# A nanobody against a RapZ C-terminal domain-containing protein

A tryptophan, with its broad aromatic face and a ring NH able to donate a hydrogen bond, was the most distinctive residue of the site. It belonged to the target, a RapZ C-terminal domain-containing protein from Desulfobulbaceae, of which the sequence used may be a single domain.

Target sequence: MTGYAGGDCSPGFEIFSFGYKHGPPEAECVIDVRFLPNAYWVPELRPRTGLDPEVAAHALDTETGRRFLVLLEPLVAFLVAEQIRAGKGGGRLAVGCTGGRHRSVAVVERLQRLLSGRFPSLRFRHRDIDKV

Starting nanobody: DVQLVESGGGLVQPGGSLRLSCAASGFTFSDYDMGWFRQAPGKEREFIGAINHPFGNSFYAVSVKGRFTISRDNSKNTLYLQMNSLRPEDTAVYYCAAERDTGSSEEQYIYWGQGTLVTVSS

Modelled complex:
Amino acid sequence: MTGYAGGDCSPGFEIFSFGYKHGPPEAECVIDVRFLPNAYWVPELRPRTGLDPEVAAHALDTETGRRFLVLLEPLVAFLVAEQIRAGKGGGRLAVGCTGGRHRSVAVVERLQRLLSGRFPSLRFRHRDIDKV
Amino acid sequence: DVQLVESGGGLVQPGGSLRLSCAASGFTFSDYDMGWFRQAPGKEREFIGAINHPFGNSFYAVSVKGRFTISRDNSKNTLYLQMNSLRPEDTAVYYCAAERDTGSSEEQYIYWGQGTLVTVSS
């Protein structure tokens, strides 16, 4: 009998945001979201982060952002489910933008809201949110 | 040298339309996000909207959404701003801007045009 039949104590799958300017991520899957609208165009949003609903809406409440999320959520859910079925811990998915403060944070926060109830072991982190 | 030259400004009545052009040179136009800003006399420069280089997605400030449309023609290295339903509050100098997102530790940088005046009055 394999070790994942009802006894999985492995670390959960991790989804995290990062900034390309702060170095590459350590992850099995990397998604570059620099195609989303850049908050640097809007001066009042620039000092905020993707935790702020207005910054998140700027990036994601758009035609491109909505289309992206419709595809992203089921893909990520599938990857997480397969990792759990296999009984392997420590899978990582990284979402990147240039600074790791706006677009990538907004995407990871949305994934947390969409998936955390379905996958209680799923972990979320913002690697570079406090960096300049 | 990067050059952005706006044209098409002028006098227009409220409710009217105007189309601005921004001719770009000195960089690979298709690799840049392009945007429009405006500055009314005595006011700070205001972001109007931008168009993303990978797929041509555009987004707009609330003050102009539904009235203004941004487009680009990569074959002519030209950015456009179609302005409809113009109001006196739209009177400003309009600036074209170009920005390239970098993955390095360097500061992000925006190149600016010289501006073109749009006056909306009766």

Residues are numbered sequentially along each chain, not by an antibody scheme. The target's tryptophan, W41, lay in a helix beside Y40, just after a loop running from R34 to N38. The site also included T98, in another loop, and the helical R103.

Every structure and every effect on binding described here was computed, not measured. In each round a script edited the parent, the best design up to that point. The starting nanobody could not be placed on the target with confidence.

## CDR1 and CDR3

In round 1, D33R in CDR1 gave a predicted loss. The edit replaced a short acidic side chain with a long basic one. Neither version had a reliable pose, so contacts could not explain the result, and the binder kept D33.

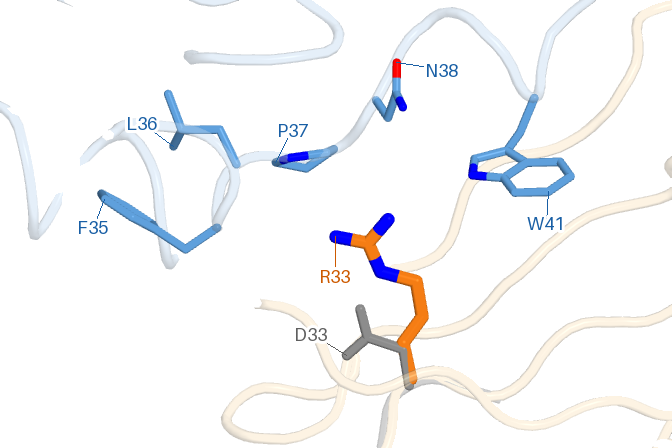
D33R near target F35, N38 and W41, with the old binder laid onto the new pose, the old side chain gray, the new one orange and target residues blue. Only one of the repeated predictions is pictured each time, with dashes for its possible hydrogen bonds; the description keeps to bonds found in a majority of the models.

Round 2 made D101S in CDR3, and computed binding went up. The nanobody now took a definite pose, with S101 grazing target R34. A small neutral side chain may have been easier to accommodate than a carboxylate, which is costly to strip of water. This design became the parent.

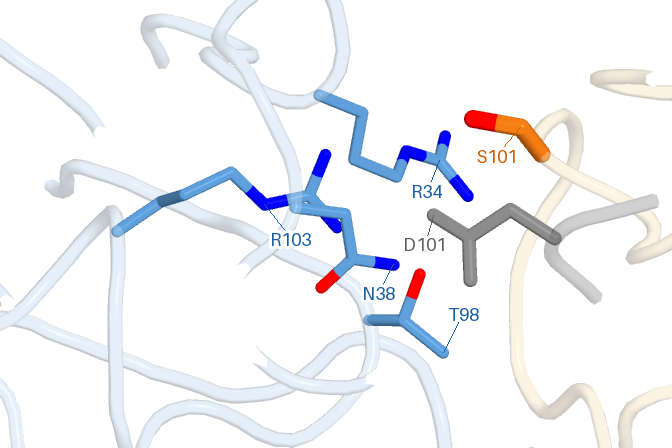
D101S with target R34, N38, T98 and R103.

## Along the target from R34 to W41

G35R, in CDR1, brought a large predicted loss in round 3. The parent's glycine had just brushed target W41, and with arginine there was no longer a dependable pose. The absence of a side chain probably left room for the indole ring. Glycine stayed.

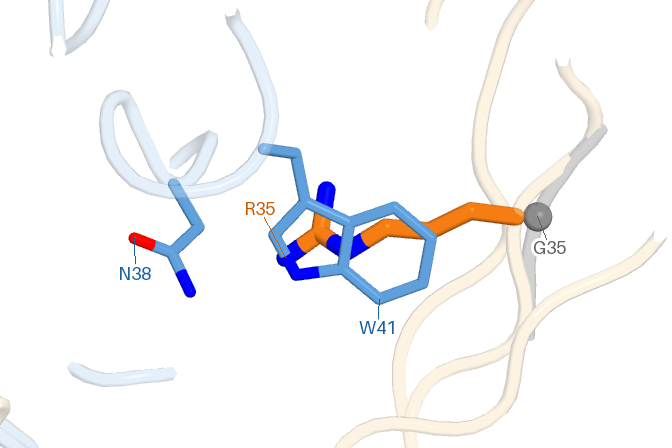
G35R beside target N38 and W41, with the variant laid onto the parent's pose.

Round 4 combined N52F in CDR2 with A97G and Q108D in CDR3, and computed binding fell steeply. In the parent, N52 hydrogen-bonded to the backbone of target F35, A97 lay against target W41, and Q108 rested on target K21, Y40 and T98. The edits removed a hydrogen-bonding amide, deleted a methyl group and introduced a shorter, charged side chain. The pose became uncertain, no single edit could be blamed, and all were dropped.

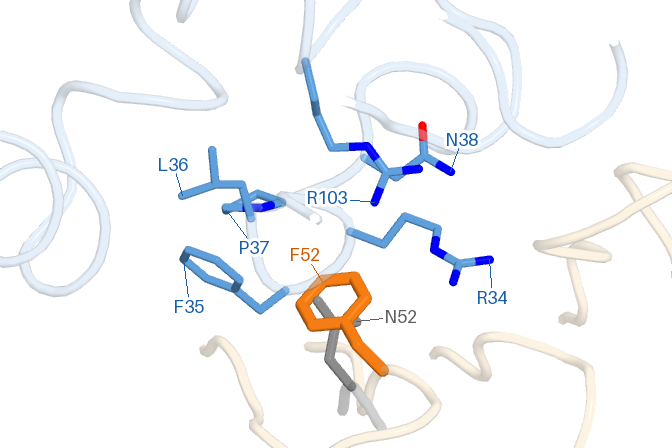
N52F with target residues R34 to N38 and R103.

With T102Q in CDR3, computed binding went down in round 5. Threonine had made only glancing contact with target R34, and the glutamine variant could not be placed reliably. So light a contact did little to explain the loss. The parent stood.

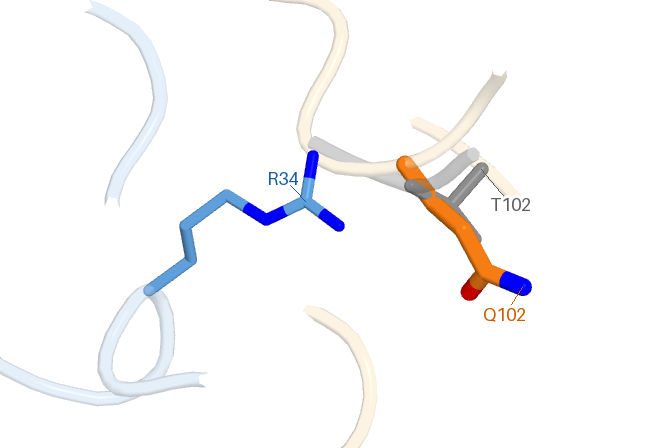
T102Q near target R34, with the variant laid onto the parent's pose.

Round 6 introduced G35Y, N52D and S101G, one in each CDR, for a large predicted loss. Tyrosine added bulk where glycine had met target W41. Aspartate lacked the donor group of the asparagine that had bonded to the backbone of target F35, and glycine replaced the serine near target R34. Any of these could have contributed, and the variant, which had no trustworthy pose, was discarded.

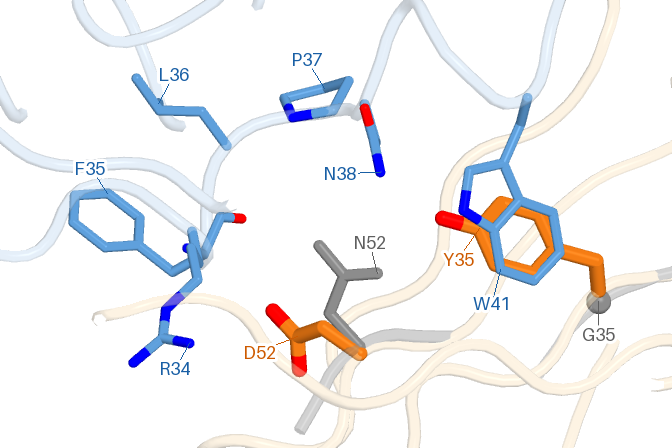
N52D and G35Y with target R34 to N38 and W41, the variant laid onto the parent's pose.

## The aromatic surface of F35, Y40 and W41

Round 7 joined P54L in CDR2 with E99V and Y109K in CDR3, and the result was a predicted gain. P54 had made no lasting contact, whereas L54 lay against target R34 and F35. E99 had touched target W41 and hydrogen-bonded to it and to N38; valine gave up those bonds and packed against both Y40 and W41. K109 skimmed target Y40, where the tyrosine had had no steady partner.

Elsewhere, binder D33 and F59 came against target W41, and N52 gained a hydrogen bond to the backbone of target R34. Binder F47, G103 and Q108 lost contacts with target V42, R34 and T98, respectively. Better nonpolar cover of the aromatic rings was a plausible cause of the gain, although no edit was tested alone. All three were carried forward.

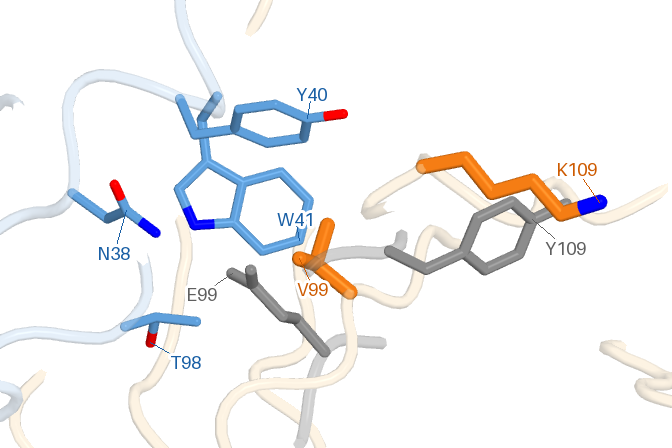
E99V and Y109K with target N38, Y40, W41 and T98.

In round 8, N52T in CDR2 raised computed binding. Asparagine had hydrogen-bonded to the target backbone at R34, F35 and L36, while threonine packed against F35. Binder N57 now bonded to the F35 backbone, and binder F59 reached target H58. The loop seemed to have divided the work, with a compact branched residue doing the packing and a neighbor satisfying the backbone. T52 entered the parent.

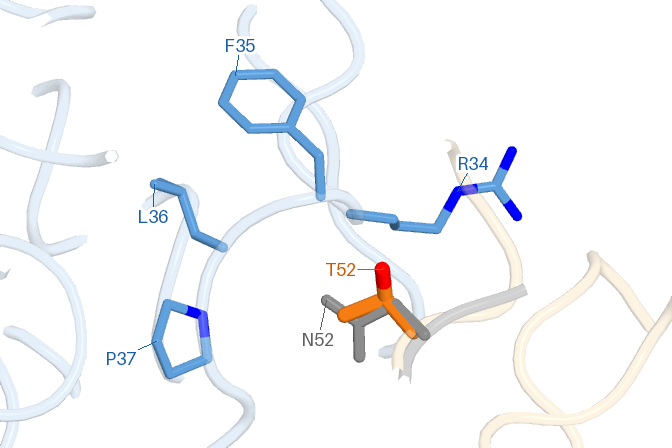
N52T with target R34, F35, L36 and P37.

Round 9 tried G35L in CDR1, and computed binding dropped sharply. Glycine's faint contact with target W41 gave way to an uncertain pose. Since nonpolar leucine fared like charged arginine, size was the likelier problem, a reading also consistent with the tyrosine of round 6. The edit was not kept.

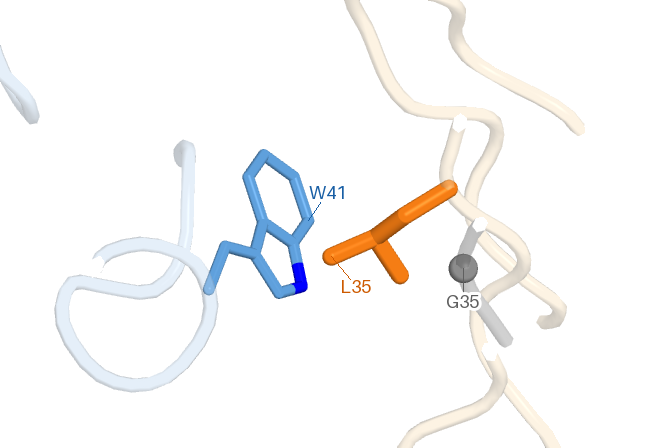
G35L beside target W41.

## The polar side around D32, R34 and T98

R100T in CDR3 produced a predicted loss in round 10. Both residues made only marginal contact with target T98, but the binder's neighboring S101 lost its hydrogen bond to that threonine. Arginine may therefore have acted indirectly, by helping to position the loop, and it was retained.

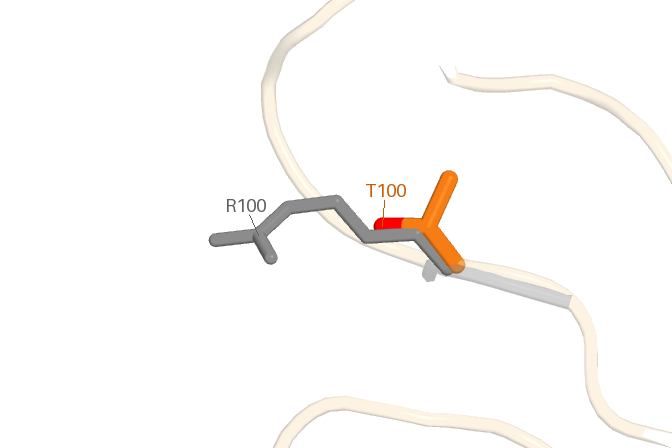
R100T, with no target residue near enough to be drawn.

Round 11 placed H53W in CDR2, at a large predicted loss. Histidine had lain against target R34, which the bigger tryptophan scarcely reached. Binder L54 also lost contact with target D32, and N57 its bond to the backbone of target F35. The larger ring apparently disturbed the seating of CDR2, and histidine remained.

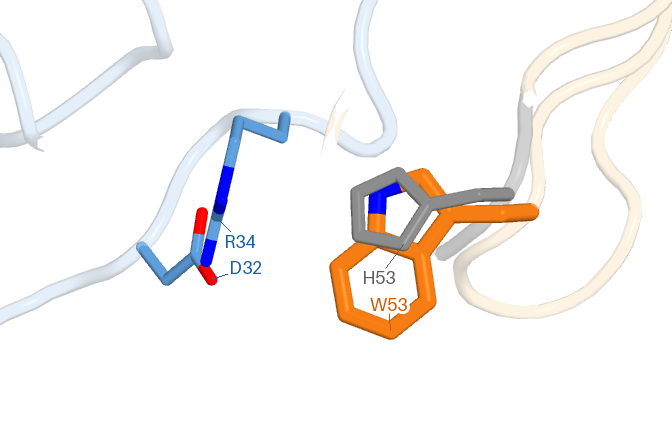
H53W with target D32 and R34.

In round 12, S101D restored the starting residue in CDR3, and computed binding went far down. In this parent, S101 hydrogen-bonded through its backbone to target R34 and T98, and through its side chain to T98. Aspartate kept a bond to T98 and formed a salt bridge with target R103, but the backbone bonds disappeared. So did the packing of binder H53, L54 and I110 against target R34, D32 and W41, respectively. The new ion pair seemed a poor exchange, and serine stayed.

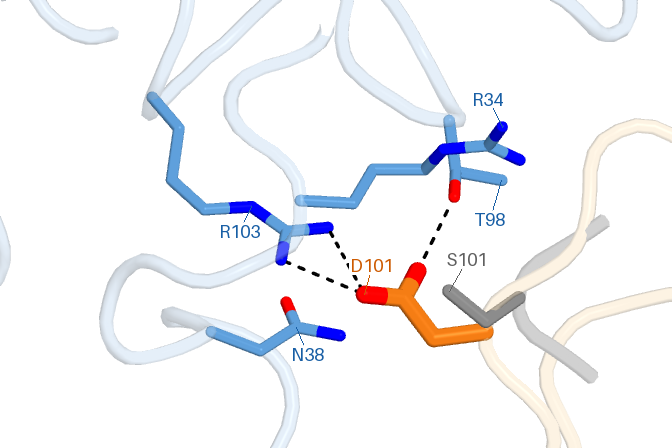
S101D with target R34, N38, T98 and R103.

## From W41 across N38 to R103

A50V in CDR2 caused a large predicted loss in round 13. Alanine's methyl group had sat against target W41, and the valine variant had no reliable pose. As at binder position 35, the space beside the indole was probably too tight for more bulk, even hydrophobic bulk. The parent was unchanged.

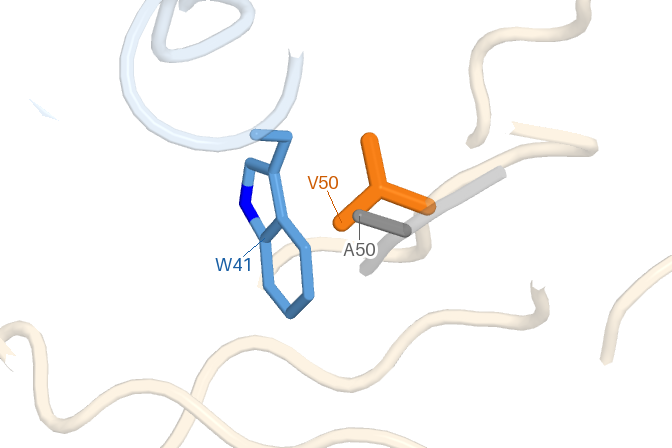
A50V beside target W41.

Round 14 made D33E in CDR1, and computed binding rose. Aspartate had simply rested against target W41. Glutamate packed against and hydrogen-bonded to both N38 and W41, and formed a salt bridge with target R103. Binder F59 gained contact with target N38, while I110 left W41. The extra methylene presumably brought the carboxylate within reach of these partners, and a nearby positive charge would also fit the loss with arginine in round 1. E33 was carried forward.

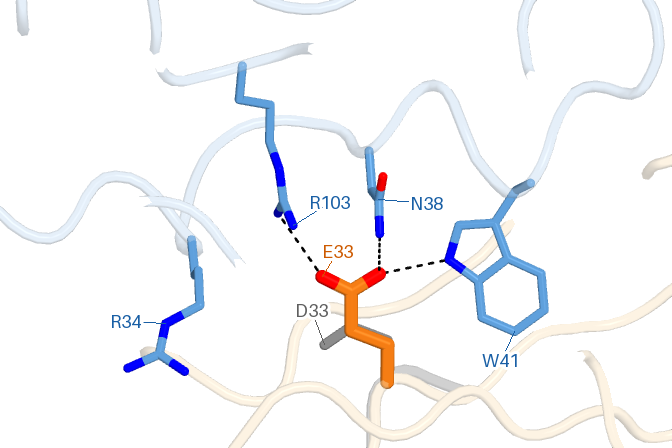
D33E with target R34, N38, W41 and R103.

Round 15 applied S101D to the new parent, with a large predicted loss. This time aspartate preserved serine's hydrogen bonds to target R34 and T98 and added the salt bridge to R103. Only the contact between binder F47 and target V42 was lost, so the contacts did not account for the size of the effect. A cost of burying charge here would fit this round as well as rounds 2 and 12. The edit was discarded.

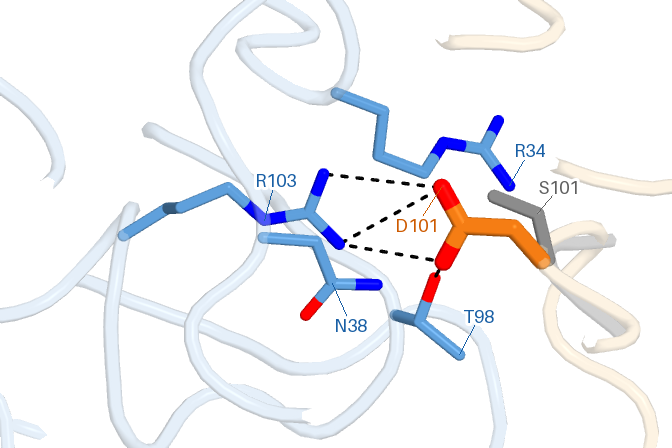
S101D among target R34, N38, T98 and R103.

In round 16, S101F sent computed binding steeply down. Phenylalanine packed against target N38, Y40 and T98, but the hydrogen bonds to R34 and T98 were gone. The ring probably displaced the loop from its polar partners, and serine was kept.

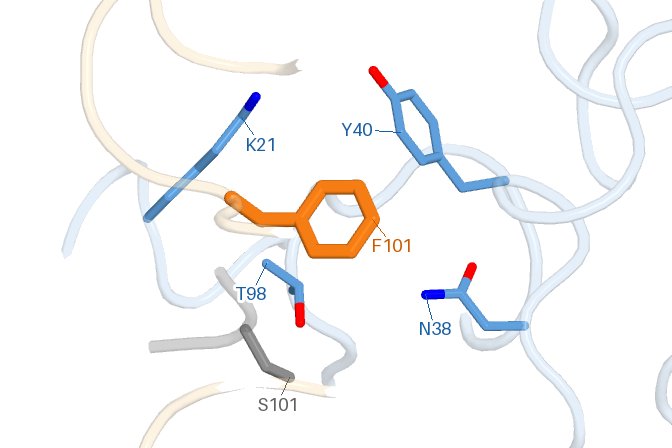
S101F with target K21, N38, Y40 and T98, the old binder laid onto the new pose.

## The interface as a whole

The best design was that of round 14, carrying D33E, N52T, P54L, E99V, D101S and Y109K. Its computed binding was far above that of the start, and its interface was predicted with confidence.

Final nanobody: DVQLVESGGGLVQPGGSLRLSCAASGFTFSDYEMGWFRQAPGKEREFIGAITHLFGNSFYAVSVKGRFTISRDNSKNTLYLQMNSLRPEDTAVYYCAAVRSTGSSEEQKIYWGQGTLVTVSS

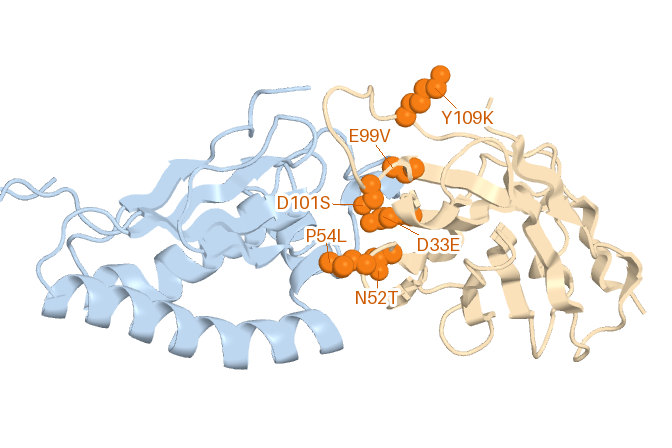
The whole final complex, with the target pale blue, the binder pale orange and the side chains that differ from the start as orange spheres.

The predictions favored a binder that enclosed target W41 without crowding it. Binder F37, F47 and F59 supplied aromatic walls, A50, A97 and V99 added compact nonpolar contacts, and G35 appeared to leave the necessary room. Binder V99, Q108 and I110 covered the adjacent target Y40. In CDR2, compact T52 and hydrophobic L54 and F55 met target F35, N57 bonded to its backbone, and H53 lay against target R34.

On the polar side, the predictions favored an acid long enough to reach target N38, W41 and R103 from binder position 33, and a small neutral serine at 101, bonded to target R34 and T98, with R100 retained beside it. They disfavored added bulk at binder positions 35, 50 and 53, arginine at 33, glutamine at 102, and aspartate or phenylalanine at 101, even where the replacement offered a new salt bridge or more packing.